# Mutating a helical minibinder against a YbjN domain protein

The target was a YbjN domain-containing protein from Methanocorpusculum sp., possibly a single domain of it. The site spanned helices, strands and loops, mixing hydrophobic patches with charged side chains.

Target sequence: MTETDMERIITTIRRYFDRKLKYEHRFDEKNQVIYFSVNPPICELHFTGTMLTVTGEIIPAMGADEKNIREAALYLAHLNNYLKYGNLTINGEGCVAIVVHQNCRGMQDIPEEIIEDICQFMQATFFQFSGSIHDIILGFSDASAEIAQLKERENGQQE

Starting 78-residue binder: GALREAERLAGHISFPITQLIKLADFYYELIKESEKEDLERVINSFLEEAGNIIKEIEELKEELEKAIKKVKEEIKES

Here is the predicted structure of the unmutated complex.
């Protein structure tokens, strides 16, 4: 996979955002990064080697208590068992993100369906879990309480 | 019960505010880079996305008002 192949794929993705997916984007040509909004979150898309990496922010650096960061990490570890692809990540500062790695090795171009699926995954994951993660980071909840709440909803008793 | 829900809602408002700030930063840079013929579309996209976040803040305020009313009722019953 060549640098020219990667640049072609980035150009194709920009076309998808402009014509079919209707997401507003900014392009950093020097670094070959697309910044875009999936309403929400705000995302970044770029190549790391042959991997297309898409990152959507849930929690910024905000000085969270270390105890709450540990509780969020426990919750994220649980949630990651249920994700079809991609991961929720947390660092030592309490920054939480949605990350998708898409292998593009051997691709000359990328199908729109792959990009559409990544964008829908970013939106759905943010919608489903961002509030619970926020509550844990601020100390208003913990991992076991949020996991129990998820299990209640999976039992289908919310109708 | 009601006190915990009110505390959760009061803390929760910081989340959409942070998202609105990030959105405004993104669109500020995009507007600066946009050609004249694209400005109306870009500005309308910002207004729609910001409007969704503002609606979320308004809904949280309404839910907080309900939770506070329940807290006041529980205090009277104690």
């Amino acid at each position: 996979m060549t640098e020219t192949d990667m640049e072609r794929i980035i150009t194709t993705i920009r076309r998808y955002f402009d014509r079919k997916l209707k997401y507003e984007h900014r392009f950093d040509e020097k670094n070959q990064v697309i910044y875009f909004s999936v309403n929400p979150p705000i995302c970044e898309l770029h190549f790391t080697g042959t991997m297309l990496t898409v990152t959507g922010e849930i929690i910024p650096a905000m000085g969270a208590d270390e105890k709450n960061i540990r509780e969020a990490a426990l919750y994220l570890a649980h949630l990651n068992n249920y994700l079809k692809y991609g991961n929720l990540t947390i660092n030592g500062e309490g920054c939480v993100a949605i990350v998708v790695h898409q292998n593009c090795r051997g691709m000359q171009d990328i199908p729109e369906e792959i990009i559409e699926d990544i964008c829908q995954f970013m939106q759905a994951t943010f919608f489903q879990f961002s509030g619970s993660i926020h509550d844990i980071i601020l100390g208003f909840s913990d991992a076991s309480a949020e996991i129990a709440q998820l299990k209640e909803r999976e039992n289908g008793q919310q109708e | 019960g009601a006190l915990r829900e009110a505390e959760r809602l009061a803390g929760h408002i910081s989340f959409p505010i942070t998202q609105l700030i990030k959105l405004a930063d993104f669109y500020y840079e995009l507007i600066k880079e946009s050609e004249k013929e694209d400005l109306e579309r870009v500005i309308n996209s910002f207004l729609e996305e910001a409007g969704n976040i503002i609606k979320e803040i308004e809904e949280l305020k309404e839910e907080l008002e309900k939770a506070i009313k329940k807290v006041k009722e529980e205090i009277k019953e104690s």

The binder's first helix made most of the contacts, and its second added polar ones. All structures and effects here were predicted, not measured, and real binding may differ. Each mutant was built on and compared with the reference, the best design up to that point.

## Pro16Lys/Ser34Glu

Predicted affinity following Pro16Lys/Ser34Glu turned out higher, and this mutant became the reference. Neither position contacted the target steadily, before or after, but binder Lys22 gained packing against target Glu57 and Pro60. Removing a proline from the first helix may have steadied it, though the mutations were not separated.

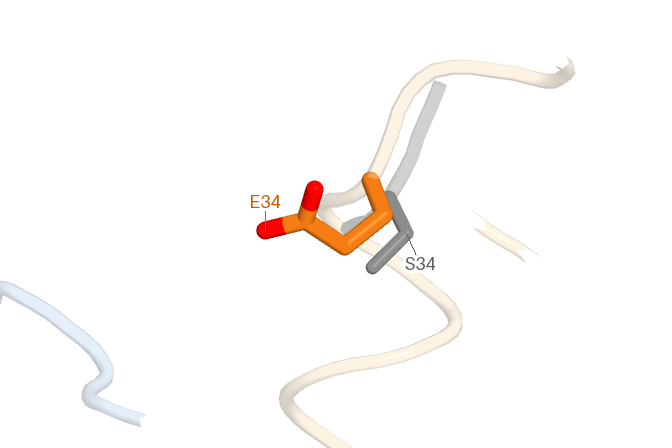
Ser34Glu, with no target residue near enough to draw; close-ups show old side chains gray, new ones orange and target residues blue. Here and below, any dashes link polar atoms that lie close in one sampled model; only those that persist from model to model count as bonds in the text.

## Gly11Asn/Leu30Val/Asn52Gly/Glu73Lys

With Gly11Asn/Leu30Val/Asn52Gly/Glu73Lys, the predicted outcome was a far looser binder. Asn11 added packing on target Leu138 and Phe140, but the shorter Val30 only grazed target Glu24 and Arg26, where leucine had packed. Binder Glu33 lost its salt bridge to Arg26. Positions 52 and 73 lay outside the interface, although glycine can weaken a helix.

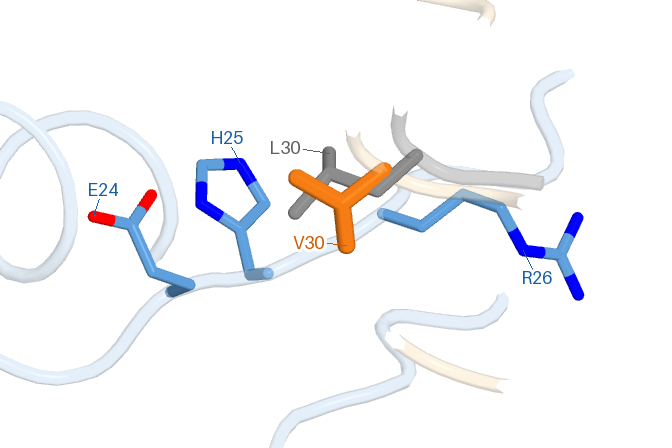
Leu30Val beside target Glu24, His25 and Arg26.

## Arg4Ala/Phe15Lys/Glu29Tyr/Glu33Asn

What Arg4Ala/Phe15Lys/Glu29Tyr/Glu33Asn did to predicted binding was lower it sharply, leaving no reliable docked structure. Phe15 had rested on target Ile59, Met62, His134 and Leu138, a largely hydrophobic patch ill suited to lysine. Arg4 had contacted target Gly139 and Phe140, and both glutamates had met target Arg26, so several losses could have contributed.

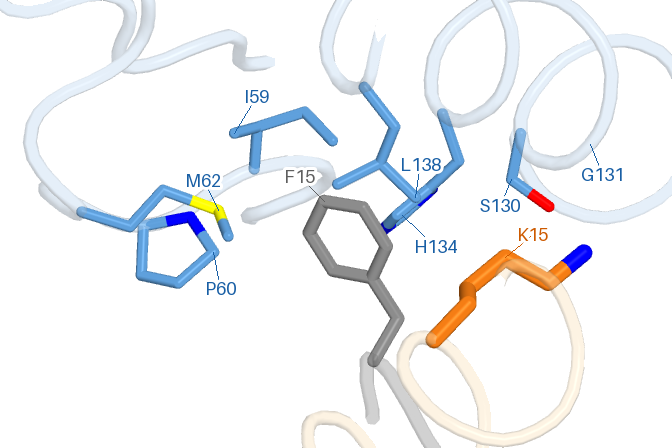
Phe15Lys among target Ile59, Met62, His134 and Leu138.

## Arg4Trp/Gly11Gln/His12Gln/Glu49Lys

Carrying Arg4Trp/Gly11Gln/His12Gln/Glu49Lys, the binder was expected to attach much less firmly. Trp4 stayed on target Phe140 but lacked arginine's hydrogen bond to the Gly139 backbone. Gln12 still bonded to target Asp135 but lost histidine's packing on Gly131 and His134. Lys49 left target Ser37 and Asn39 for the backbone of the target's Lys22. Packing by Gln11 on target Leu138 and Phe140 evidently did not compensate.

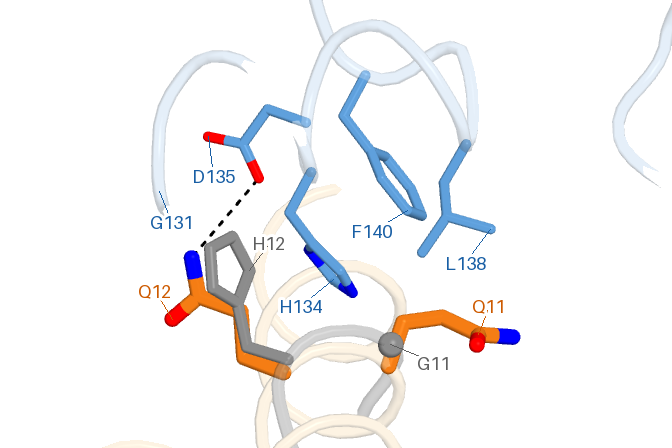
His12Gln and Gly11Gln near target His134, Asp135, Leu138 and Phe140.

## Phe26Tyr/Glu49Asp

Modelled affinity following Phe26Tyr/Glu49Asp was far lower, and the binder could not be placed with confidence. Phe26 had packed against target Glu24, Tyr35, Phe36 and Ile42, where an added hydroxyl might not fit. The shorter aspartate might also fail to reach target Ser37, the hydrogen-bond partner of Glu49.

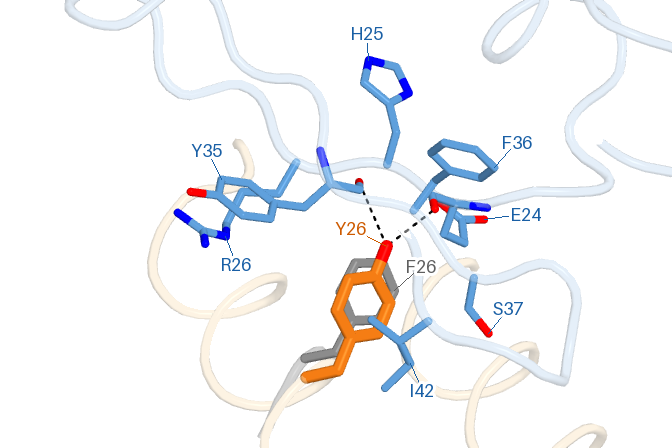
Phe26Tyr against target Glu24, Tyr35, Phe36 and Ile42.

## Arg8Lys/Glu49Tyr

Arg8Lys/Glu49Tyr gave a binder predicted to be looser than the reference. Lys8 preserved the salt bridge to target Asp135 and contact with Phe140, but packed less on Asp135. Tyr49 lay on target Asn39 without bonding to Ser37, and binder Ser45 lost its hydrogen bond to target Glu24.

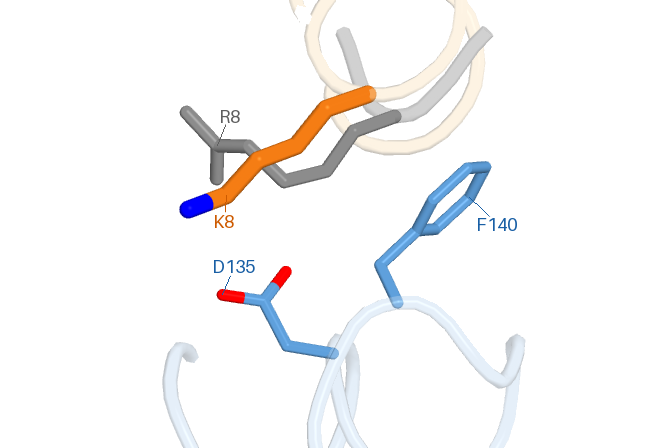
Arg8Lys with target Asp135 and Phe140.

## Phe15Trp/Arg41Asn

With Phe15Trp/Arg41Asn, predicted binding went down. The larger ring retained target Ile59 and His134 but traded Met62 and Leu138 for Phe126 and Ser130, suggesting a different fit in the patch. Short, neutral Asn41 could not replace the arginine's salt bridge to target Glu24.

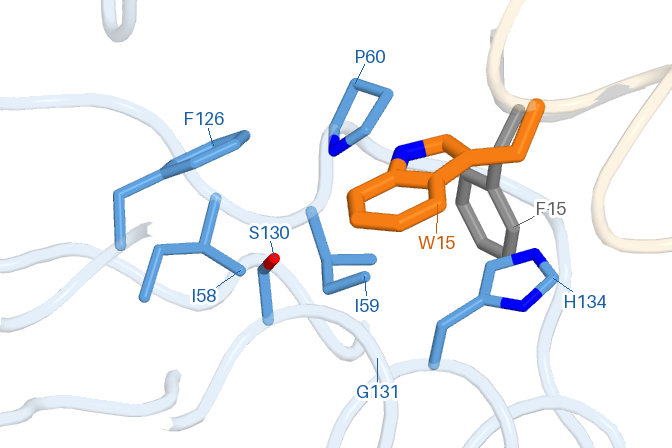
Phe15Trp among target Ile59, Phe126, Ser130 and His134.

## Gly11Ser/Tyr27Arg

Bearing Gly11Ser/Tyr27Arg, the binder was predicted to hold much less firmly. Ser11 gained a hydrogen bond to target His134 and packing on Phe140, while Arg27 lay against target Glu24 as tyrosine had. Elsewhere, binder Lys22, Glu29 and Ser45 lost contacts. The local changes did not explain the drop, though a side chain at position 11 may have displaced the helix.

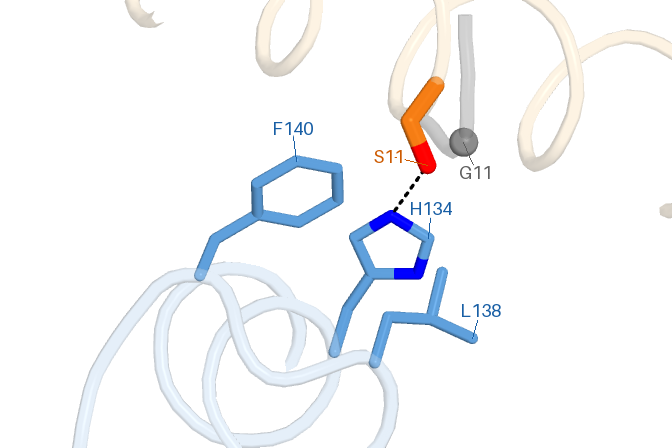
Gly11Ser near target His134, Leu138 and Phe140.

## Arg8Asn/Leu30Phe

Computed affinity following Arg8Asn/Leu30Phe turned out far lower, with no dependable binding pose. Asparagine lacked the charge for Arg8's salt bridge to target Asp135, and phenylalanine may have been too bulky for leucine's place against target Glu24 and Arg26.

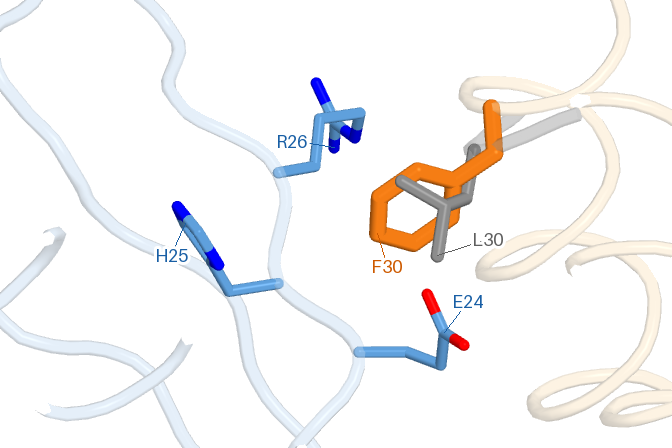
Leu30Phe beside target Glu24, His25 and Arg26.

## Glu7Asn/Lys22Tyr/Phe26Tyr/Ser45Ala

For Glu7Asn/Lys22Tyr/Phe26Tyr/Ser45Ala, the prediction was a far looser binder whose placement was uncertain. The mutations removed the groups behind Lys22's salt bridge to target Glu57 and Ser45's hydrogen bond to target Glu24, and shortened a side chain resting on target Phe140. Tyr26 had now appeared in both this and an earlier unplaced mutant, but never alone.

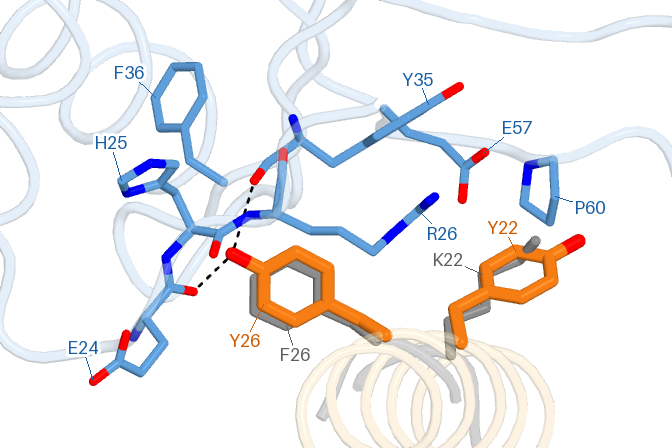
Phe26Tyr and Lys22Tyr with target Tyr35, Phe36, Glu57 and Pro60.

## Leu23Phe/Leu30Thr

The effect of Leu23Phe/Leu30Thr on modelled binding was a steep fall. Phe23 only brushed target Ser37 and Ile42, as leucine had. Small, polar Thr30 gave up the packing on target Glu24 and Arg26, and binder Glu33 lost its salt bridge to Arg26. As with valine, the side chain may have been too short.

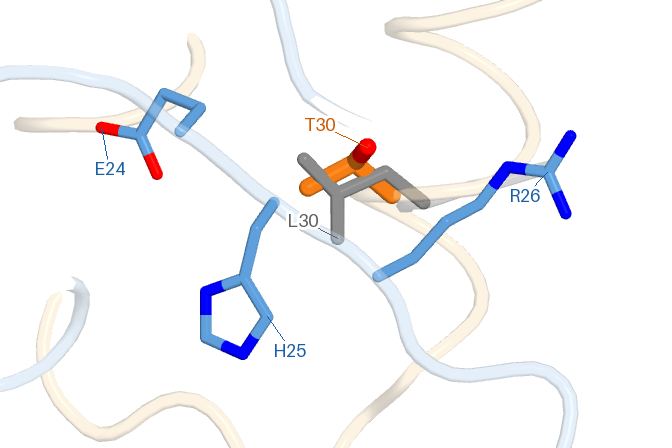
Leu30Thr beside target Glu24, His25 and Arg26.

## Glu7Leu/Gln19Tyr/Leu30Ile/Glu37Lys

Carrying Glu7Leu/Gln19Tyr/Leu30Ile/Glu37Lys, the binder was expected to attach more firmly, and it became the reference. Gln19 had hardly reached the target, whereas Tyr19 packed on target Pro40, Pro41 and Ile42, a nonpolar surface suited to a ring. Leu7 offered target Phe140 a hydrophobic partner. Ile30 packed on target Glu24 and His25, although binder Glu33 lost its salt bridge to Arg26. Lys37 made no steady contact. Tyr19 was a plausible contributor but was not isolated.

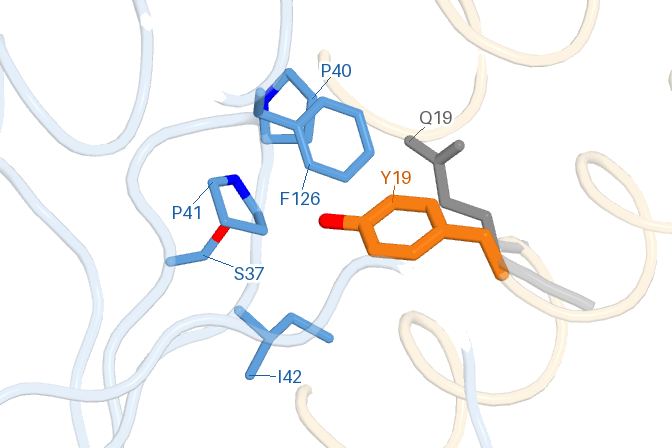
Gln19Tyr against target Pro40, Pro41 and Ile42.

## Phe26Ser/Glu49Lys

Predicted affinity following Phe26Ser/Glu49Lys was far lower. Serine lost all the ring's packing on target Glu24, Tyr35, Phe36, Ser37 and Ile42, and binder Tyr19 and Leu23 also lost contacts. Lys49 still lay on target Asn39 and bonded to the Ser37 backbone, making the missing ring the likelier main cause.

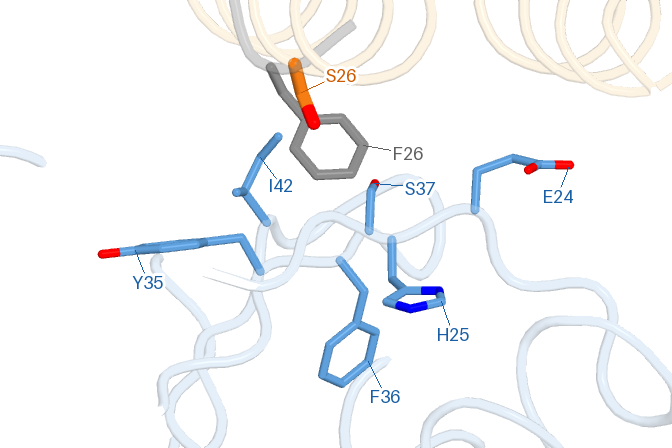
Phe26Ser facing target Glu24, Tyr35, Phe36 and Ile42.

## Ala2Pro/Glu35Pro

Ala2Pro/Glu35Pro yielded a binder predicted to be tighter, which became the reference. Neither position touched the target steadily, before or after. However, binder Glu34, introduced earlier, now formed a salt bridge with target Arg14, packed on Arg26 and hydrogen-bonded to the Phe27 backbone. Pro35 may have stiffened the loop in a useful shape, though Pro2 could also have contributed.

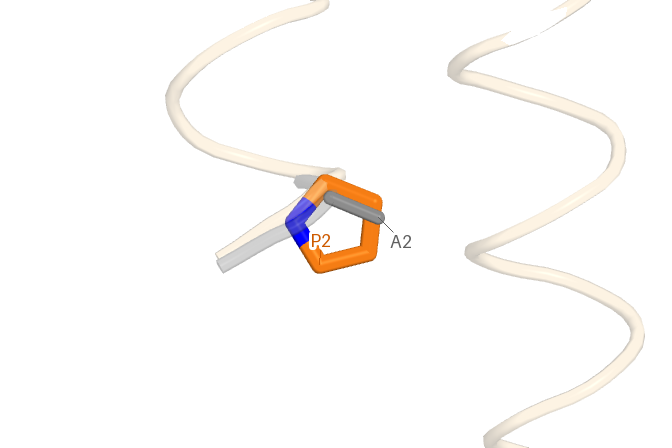
Ala2Pro, with no target residue near enough to draw.

## Tyr19Glu/Glu49Arg

With Tyr19Glu/Glu49Arg, expected binding dropped. Glu19 kept only target Pro40, losing the tyrosine's packing on Pro41 and Ile42 and its hydrogen bond to the Ile42 backbone. Arg49 retained target Asn39 but not the bond to Ser37, and binder Ser45 no longer bonded to target Glu24.

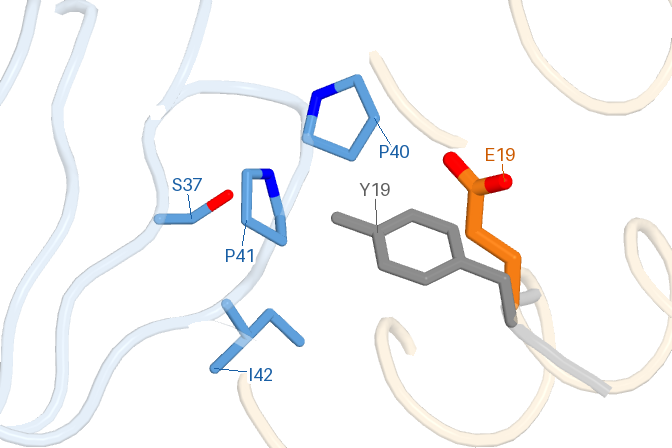
Tyr19Glu near target Pro40, Pro41 and Ile42.

## Leu7Ile/Gly11Asp/Lys37Leu/Glu49Tyr

Bearing Leu7Ile/Gly11Asp/Lys37Leu/Glu49Tyr, the binder was predicted to attach far less firmly. Ile7 stayed on target Phe140. Asp11 put a charge against hydrophobic target Leu138, while binder Phe15 lost target Ile59 and Ile137. Leu37 dropped the hydrogen bonds that lysine had by then formed with target His25, and Tyr49 again lacked the bond to target Ser37.

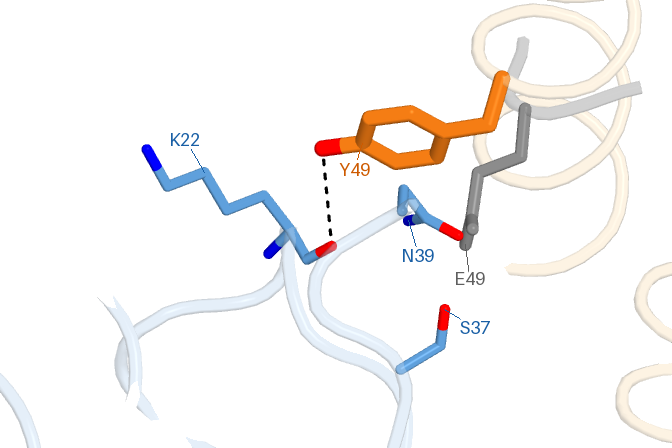
Glu49Tyr near target Lys22, Ser37 and Asn39.

## Ile30Leu/Lys37Glu

Modelled affinity following Ile30Leu/Lys37Glu, which restored the starting residues, turned out lower. Leu30 kept target Glu24 but lost His25 and Arg26. Glu37 made no steady contact, whereas lysine had bonded to target His25 despite the like charge of nearby Arg14. Binder Glu34 also lost its target contacts, suggesting that the loop depended on one or both reverted residues.

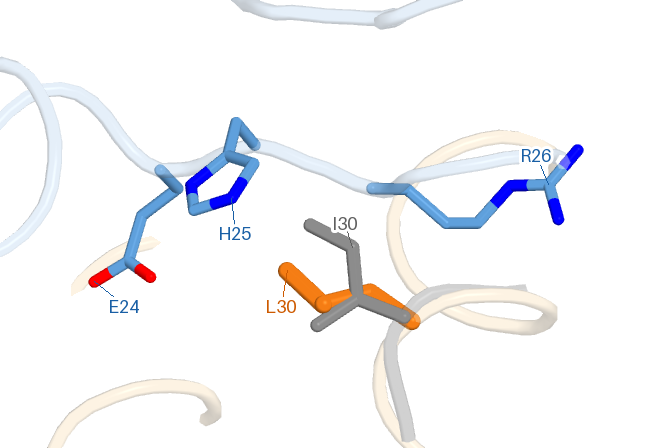
Ile30Leu beside target Glu24, His25 and Arg26.

## The resulting design

The best design carried Ala2Pro/Glu7Leu/Pro16Lys/Gln19Tyr/Leu30Ile/Ser34Glu/Glu35Pro/Glu37Lys. It was predicted to bind far better than the start, with a confidently modelled interface.

Final sequence: GPLREALRLAGHISFKITYLIKLADFYYEIIKEEPKKDLERVINSFLEEAGNIIKEIEELKEELEKAIKKVKEEIKES

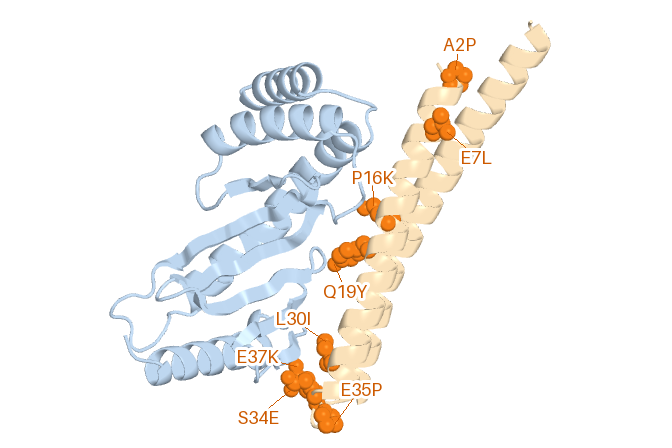
The final complex, with the target pale blue, the binder pale orange and side chains that differ from the start as orange spheres.

## What this target wants from a binder

The predictions favored a hydrophobic ridge along the binder's first helix: Leu7 on target Phe140, Phe15 on the Ile59/Met62/Leu138 patch, Tyr19 on Pro40/Pro41/Ile42, Phe26 on Tyr35/Phe36/Ile42, and Ile30 across Glu24/His25/Arg26.

Around it, they favored polar partners: binder Arg4 for the target's Gly139 backbone, Arg8 and His12 for Asp135, Lys22 for Glu57, Arg41 and Ser45 for Glu24, and Glu49 for Ser37. In the binder's loop, Glu34 and Lys37, with Pro35 between them, reached target Arg14 and His25.

Every mutant that replaced binder Gly11, Phe15, Phe26 or Glu49 was predicted to bind worse, even with similar side chains, as were those with valine, threonine or phenylalanine at position 30. Because mutations always came in groups, these remained patterns rather than isolated effects. The predictions favored avoiding those substitutions and keeping position 11 as glycine, even where a larger residue added contacts.